# Side-chain replacements in a minibinder against an Fe2+/Zn2+ uptake regulation protein

The target is the Fe2+/Zn2+ uptake regulation protein from Lachnospiraceae.

Target sequence: MCSNEVVIEKLRSHGLRITNQRRILIDIILEHDCASCKEIYYLASKKDPSIGIATVYRMMRTLEEYGIITRNSMYQVEL

Starting binder sequence: SESPHSDEIEARLNAAHRAVQAAGSAEEMRRIARRSLREIRKLVRPEADYRRYLEARGELFEMIREAQ

Backbone model:
Amino acid sequence: MCSNEVVIEKLRSHGLRITNQRRILIDIILEHDCASCKEIYYLASKKDPSIGIATVYRMMRTLEEYGIITRNSMYQVEL
Amino acid sequence: SESPHSDEIEARLNAAHRAVQAAGSAEEMRRIARRSLREIRKLVRPEADYRRYLEARGELFEMIREAQ
């Protein structure tokens, strides 16, 4: 069972500030298995139009760096 | 880990994306992309950051292709 709180605490333990935009992105990425960056951007922009596509790319790369998702699995959650 | 310029690169890419979406021609889109990449390159000259530059360049060219 993958909990958003578990992911958020892991990111906080590495020093990441969890802003409202980052929280929105984390929730969407974990909810939408195998979604591309553009699909995540589309969903995120409906919740907060100020979220830009580079903000999405950066979050997905951060999650990949910490082992939460993988690029080769279309950003599948691995926790 | 984050590059020292990650926030600024992100802001420049987001602004470029919005400007490309508002552009009226493919030539204008390319002009926007060239300007944005010139500014980003100044920020990511150290070789350890060159991968970030290549990623940004790929994203900008994809934005142009999809807007056509």
């Amino acid at each position: 069972m993958c909990s958003n709180e578990v992911v958020i605490e892991k990111l906080r333990s590495h020093g990441l500030r969890i802003t409202n935009q980052r929280r929105i992105l984390i929730d969407i990425i974990l909810e939408h298995d195998c979604a591309s960056c553009k699909e995540i951007y589309y969903l995120a922009s409906k919740k907060d139009p100020s979220i830009g596509i580079a903000t999405v790319y950066r979050m997905m790369r951060t999650l990949e760096e910490y082992g939460i998702i993988t690029r080769n699995s279309m950003y599948q959650v691995e926790l | 880990s984050e590059s020292p310029h990650s926030d600024e690169i992100e802001a420049r890419l987001n602004a470029a994306h919005r400007a490309v979406q508002a552009a009226g021609s493919a030539e204008e889109m390319r002009r926007i992309a060239r300007r944005s990449l010139r500014e980003i390159r100044k920020l990511v000259r150290p070789e350890a950051d060159y991968r970030r530059y290549l990623e940004a360049r790929g994203e900008l060219f994809e934005m142009i292709r999809e807007a056509q």

Every structure and binding outcome here comes from computational prediction, and none is measured.

## 1. Glu10 to Ala

Problem: Does replacing binder Glu10 with Ala give a mutant that outperforms the starting sequence?

Solution: No, it is predicted to underperform. In helix 1, Glu10 lies against target Ala54 and Thr55, hydrogen-bonds to Thr55 and forms a salt bridge with Arg58. Alanine can make neither polar link, which probably explains why the mutant finds no reliable binding position.

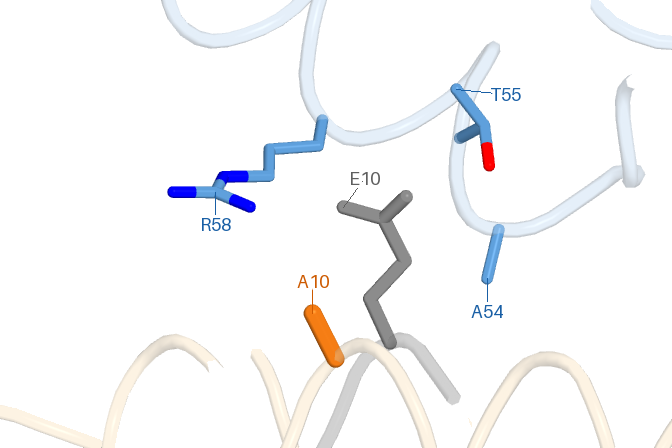
Glu10 to Ala is overlaid on the parent pose, with the old side chain gray, the new one orange and target Ala54, Thr55 and Arg58 blue. Only one of the repeated predictions is pictured each time, with dashes for its possible hydrogen bonds; only those that persist from model to model count as bonds in the text.

## 2. Arg18 to Gln

Problem: Is the binder expected to keep, gain or lose binding with Arg18 to Gln?

Solution: It is expected to lose binding. Arg18, in helix 1, donates a hydrogen bond to the backbone of target Ser50. The shorter glutamine may not reach that loop, and the mutant's placement is uncertain.

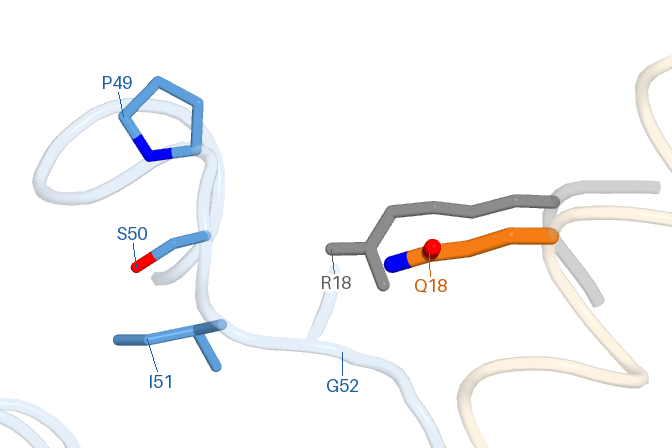
Arg18 to Gln is overlaid on the parent pose beside target Pro49 through Gly52.

## 3. Glu10 to Gln

Problem: How does the binder fare with Glu10 to Gln, compared with the parent sequence?

Solution: It fares worse in the prediction, with no dependable pose. Glutamine keeps glutamate's size and can still hydrogen-bond, so the charge that pairs with target Arg58 appears to matter.

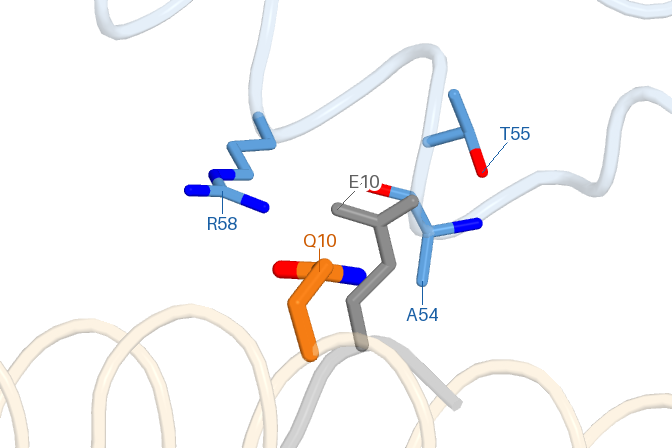
Glu10 to Gln is overlaid on the parent pose near target Ala54, Thr55 and Arg58.

## 4. Leu13 to Ala

Problem: Is Leu13 to Ala good or bad news for the binder?

Solution: Bad news: predicted binding suffers. Leu13, in helix 1, rests on target Ala54. Trimming it to a methyl group probably removes that nonpolar contact, and the mutant does not dock convincingly.

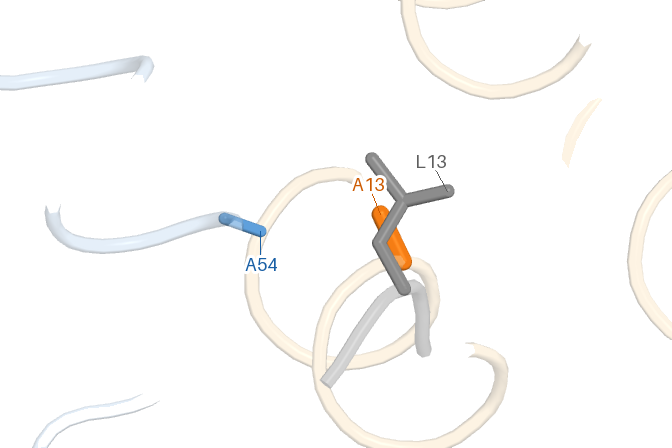
Leu13 to Ala is overlaid on the parent pose next to target Ala54.

## 5. Glu62 to Tyr

Problem: What impact does Glu62 to Tyr have on the binder?

Solution: The predicted impact is negative. Glu62, in helix 3, has no consistent target partner, yet tyrosine leaves the pose in doubt. The contacts do not explain the loss.

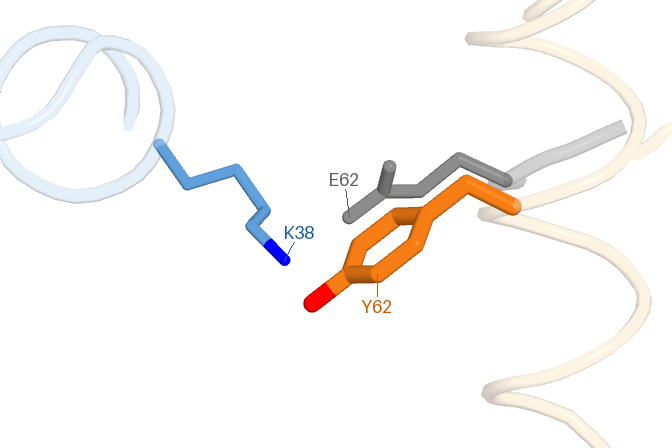
Glu62 to Tyr is overlaid on the parent pose with target Lys38.

## 6. His17 to Leu

Problem: Does a binder carrying His17 to Leu outperform the parent sequence?

Solution: No, its computed binding is weaker. His17, in helix 1, nestles against target Tyr41 and Ile53, whereas the mutant cannot be placed with confidence. A flat, polar ring may fit here better than a branched hydrocarbon.

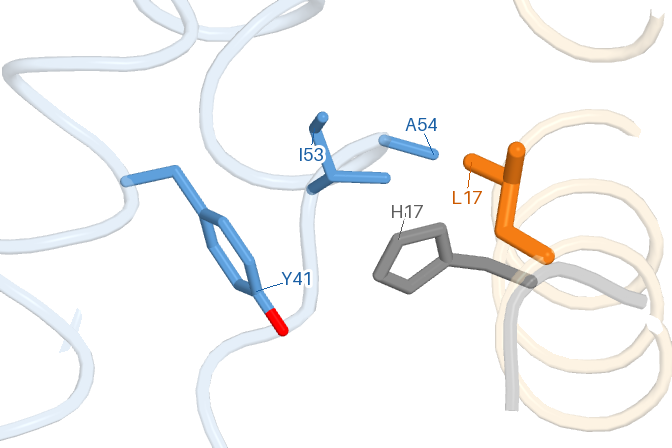
His17 to Leu is overlaid on the parent pose near target Tyr41, Ile53 and Ala54.

## 7. Glu66 to Arg

Problem: Should the binder keep, gain or lose binding with Glu66 to Arg?

Solution: It is predicted to lose binding. Glu66, in helix 3, only grazes target Lys38. Arginine might repel that lysine, though the mutant yields no trustworthy structure in which to check this.

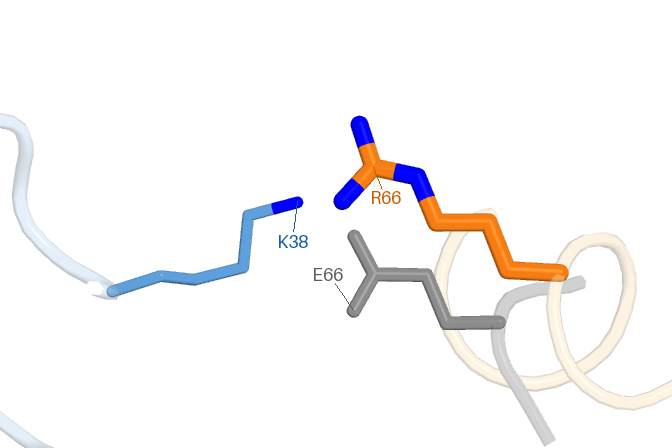
Glu66 to Arg is overlaid on the parent pose beside target Lys38.

## 8. Arg18 to Met

Problem: How does the binder fare against the target with Arg18 to Met?

Solution: It is predicted to fare worse, and its position is unresolved. Methionine is long but cannot donate the hydrogen bond to the backbone of target Ser50. Together with the glutamine result, this suggests a need for both reach and a donor, or for positive charge.

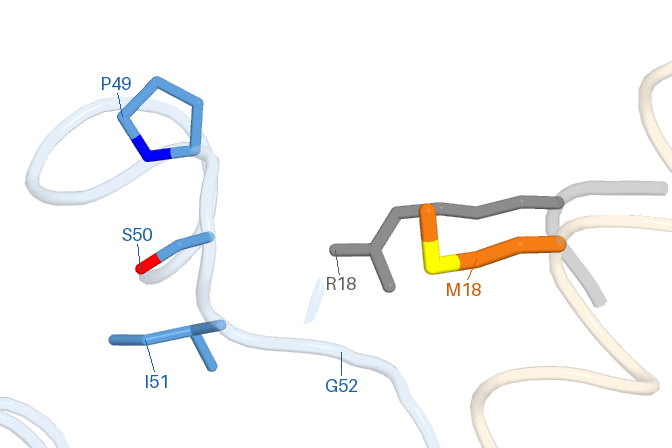
Arg18 to Met is overlaid on the parent pose beside target Pro49 through Gly52.

## 9. Ser6 to Leu

Problem: What news does Ser6 to Leu bring for the binder?

Solution: Neutral news: predicted binding is about the same. Either side chain in this helix 1 position just brushes target Arg58. The binder shifts, losing the backbone hydrogen bond from its Ser1 to target Glu65 and the salt bridge from its Glu2 to target Arg58. The replacement is not kept.

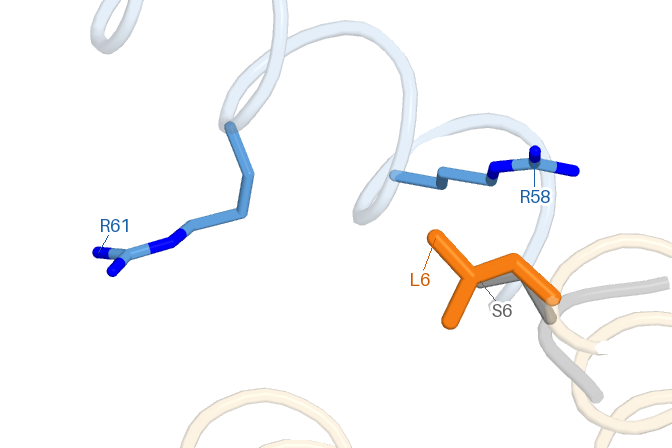
Ser6 to Leu is shown with target Arg58 and Arg61.

## 10. Ala56 to His

Problem: How would you describe the impact of Ala56 to His on the binder?

Solution: Positive, according to the prediction. Ala56, in helix 3, makes no lasting contact, while histidine reaches target Ile53, Ala54 and Tyr57. Its ring probably fills space that a methyl group leaves empty. This mutant becomes the parent sequence.

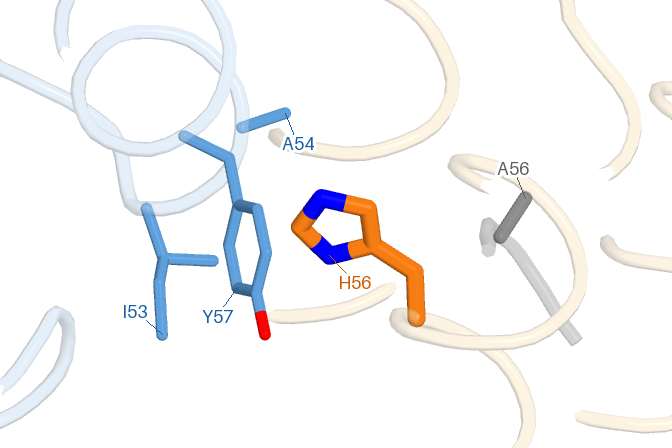
Ala56 to His is shown with target Ile53, Ala54 and Tyr57.

## 11. Glu10 to Gln

Problem: With His56 in place, does a binder carrying Glu10 to Gln outperform the parent sequence?

Solution: No, it is predicted to fall far behind. The parent's Glu10 still engages target Ala54, Thr55 and Arg58, and the neutral amide again gives no credible pose. The added packing apparently cannot stand in for the salt bridge.

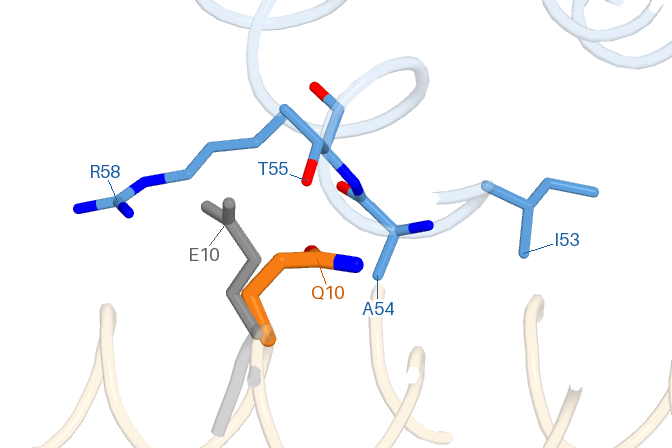
Glu10 to Gln is overlaid on the parent pose near target Ile53, Ala54, Thr55 and Arg58.

## 12. Arg51 to Glu

Problem: Is the binder likely to keep, gain or lose binding with Arg51 to Glu?

Solution: A large loss is expected. Arg51, in helix 3, sits near the like charges of target Arg61 and Arg71. Glutamate would seem complementary, yet the mutant has no reliable pose, so simple charge pairing does not explain this result.

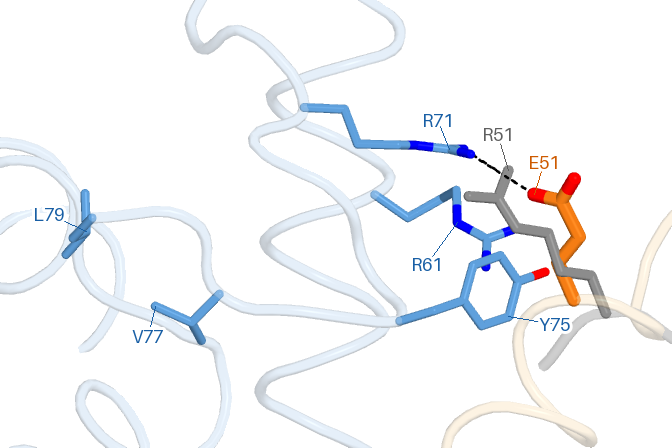
Arg51 to Glu is shown with target Arg61, Arg71 and Tyr75.

## 13. Glu2 to Gly

Problem: How does a binder with Glu2 to Gly compare with the parent sequence?

Solution: It fares far worse in the prediction, and its docking is uncertain. Glu2, in the N-terminal loop, pairs with target Arg58. Ser6 to Leu loses that bridge without an overall cost, so glycine's added flexibility may also contribute.

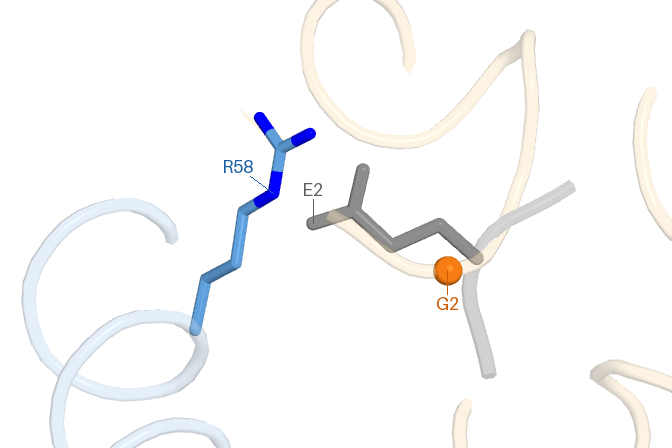
Glu2 to Gly is overlaid on the parent pose beside target Arg58.

## 14. Gln21 to His

Problem: Is Gln21 to His good or bad news for the binder?

Solution: Bad news: computed binding drops sharply. Gln21, in helix 1, makes only glancing contact with target Tyr41, and the mutant has no clear placement. So light a contact does not account for so large a loss.

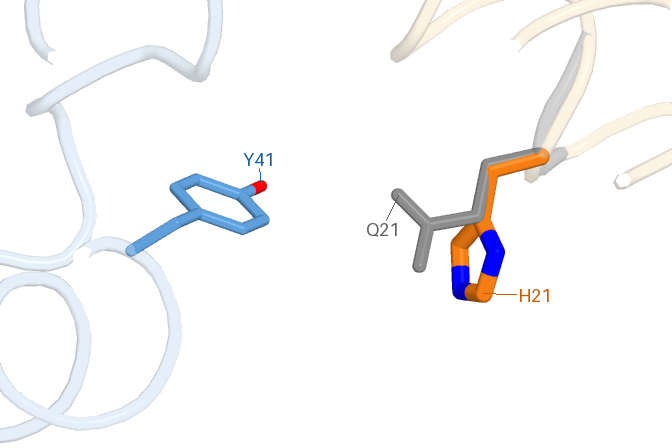
Gln21 to His is overlaid on the parent pose next to target Tyr41.

## 15. Glu10 to Arg

Problem: What is the impact of Glu10 to Arg on the binder?

Solution: Strongly negative, by prediction, with no convincing complex. Arginine removes the salt bridge to target Arg58 and probably repels that residue. Like alanine and glutamine, it points to a need for negative charge here.

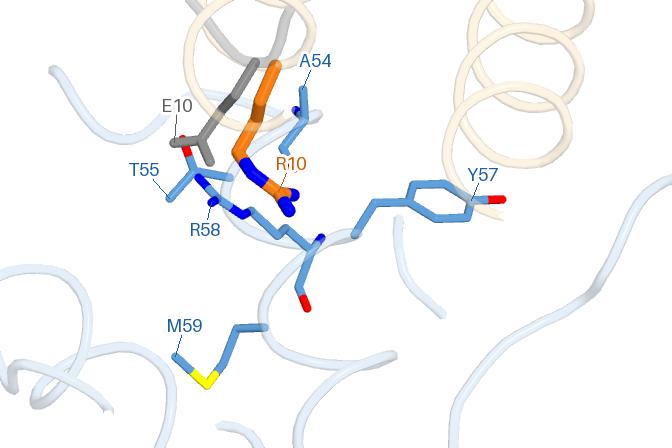
Glu10 to Arg is overlaid on the parent pose near target Ala54, Thr55 and Arg58.

## 16. Arg52 to Met

Problem: Does a binder carrying Arg52 to Met outperform the parent sequence?

Solution: Yes, it is predicted to bind far better. Arg52, in helix 3, holds a positive charge close to target Arg58, while the neutral methionine touches it only lightly. Relief of repulsion is a plausible cause. The binder also shifts, and its Glu2 gains a salt bridge with target Arg22. This mutant becomes the parent sequence.

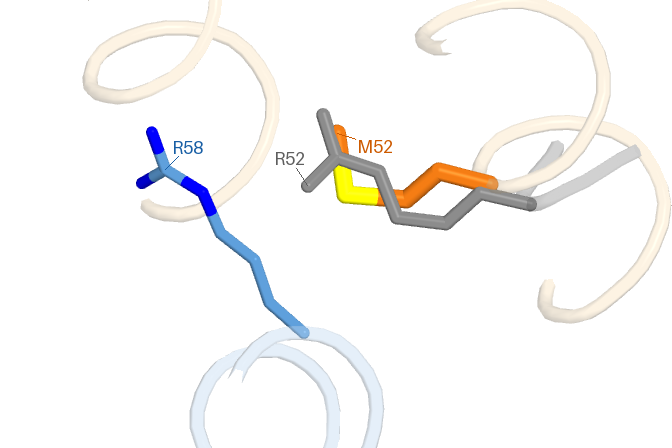
Arg52 to Met is shown with target Arg58.

## 17. Ser3 to Ile

Problem: Is the binder expected to keep, gain or lose binding with Ser3 to Ile?

Solution: It is expected to lose a great deal. Ser3, in the N-terminal loop, skims target Arg58, and isoleucine makes no persistent contact. That small difference leaves the size of the loss unexplained.

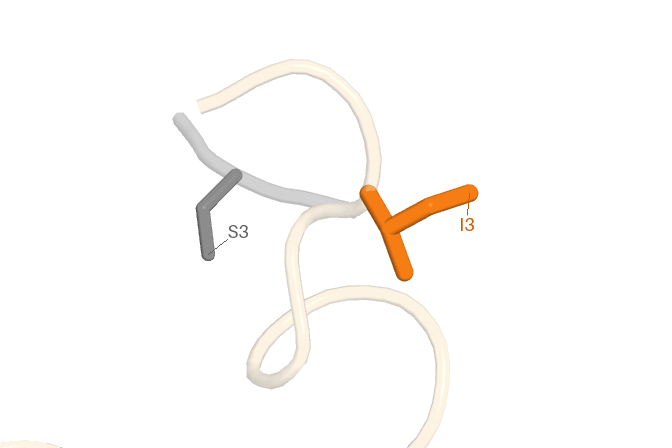
Ser3 to Ile is shown with the parent binder overlaid on the new pose and no target residue near enough to draw.

## 18. Glu55 to Phe

Problem: How does the binder fare against the target with Glu55 to Phe?

Solution: It is predicted to fare better. Glu55, in helix 3, leans on target Tyr57 and Tyr75 and forms a salt bridge with Arg61. Phenylalanine instead lies against target Cys37 and Tyr57, and this nonpolar packing seems to outweigh the lost bridge.

Elsewhere, binder Glu10, His17 and Met52 gain packing against target Arg58, Tyr41 and Tyr57, respectively. Binder Glu2 loses its bridge to target Arg22, and binder His56 leaves target Ile53. This mutant becomes the parent sequence.

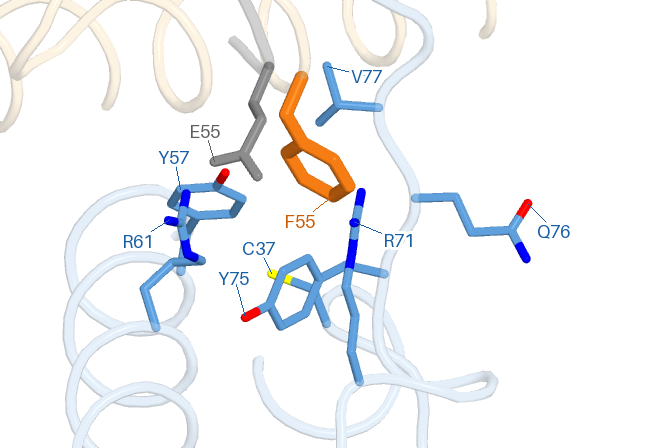
Glu55 to Phe is shown with target Cys37, Tyr57, Arg61 and Tyr75.

## 19. Phe55 to Tyr

Problem: What news does Phe55 to Tyr bring for the binder?

Solution: Neutral news: modelled binding is about equal. Tyrosine keeps the contacts with target Cys37 and Tyr57 and adds Tyr75, suggesting that the shared ring matters more than the hydroxyl. Phe55 stays.

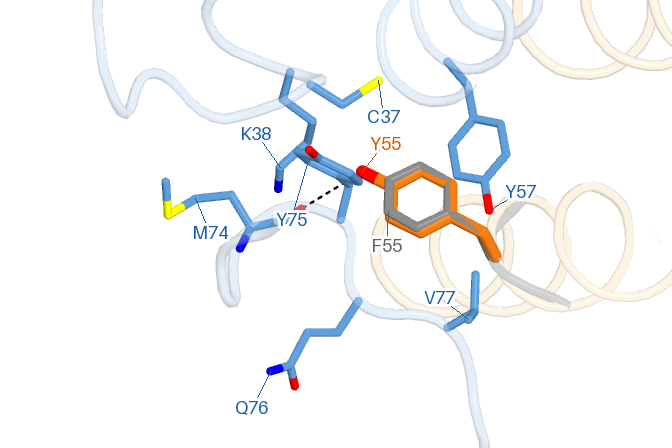
Phe55 to Tyr is shown with target Cys37, Tyr57 and Tyr75.

## What this target wants from a binder

The best design carries Ala56 to His, Arg52 to Met and Glu55 to Phe. It is predicted to bind far better than the start, with a confidently modelled interface.

Final binder sequence: SESPHSDEIEARLNAAHRAVQAAGSAEEMRRIARRSLREIRKLVRPEADYRMYLFHRGELFEMIREAQ

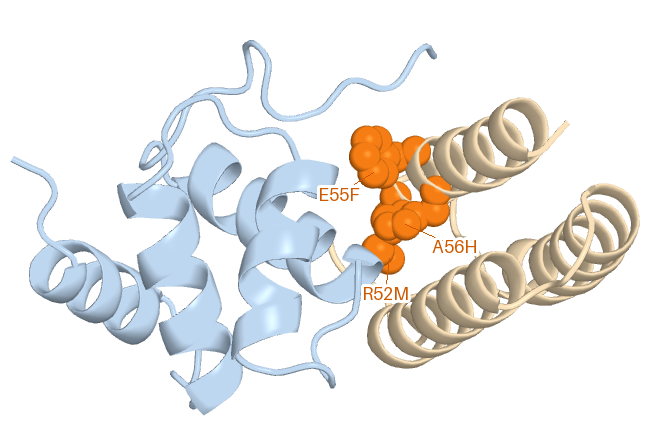
The final complex shows the target in pale blue, the binder in pale orange and the side chains that differ from the start as orange spheres.

In binder helix 1, the predictions favor an acidic Glu10 facing target Thr55 and Arg58, a sizeable nonpolar Leu13 on target Ala54, the His17 ring against target Tyr41 and Ile53, and a long donor, Arg18, reaching the backbone of target Pro49 and Ser50. Binder Asp7 also pairs with target Arg58, and binder Asn14 hydrogen-bonds to target Thr55 and the backbone of Ile53 and Ala54, though neither is tested by replacement.

In helix 3, they favor packing around target Tyr57: an uncharged methionine at 52, phenylalanine or tyrosine at 55, and histidine at 56. Binder Glu59, also untested, forms a salt bridge with target Lys38.

The predictions argue against removing the charge at binder position 10 or placing arginine near target Arg58. Yet not every like charge calls for reversal: binder Arg51 rests against target Arg61 in the final model and is far preferred to glutamate. The N-terminal loop and marginal binder positions such as 21, 62 and 66 also call for care, since the replacements tried there lower predicted binding despite little contact.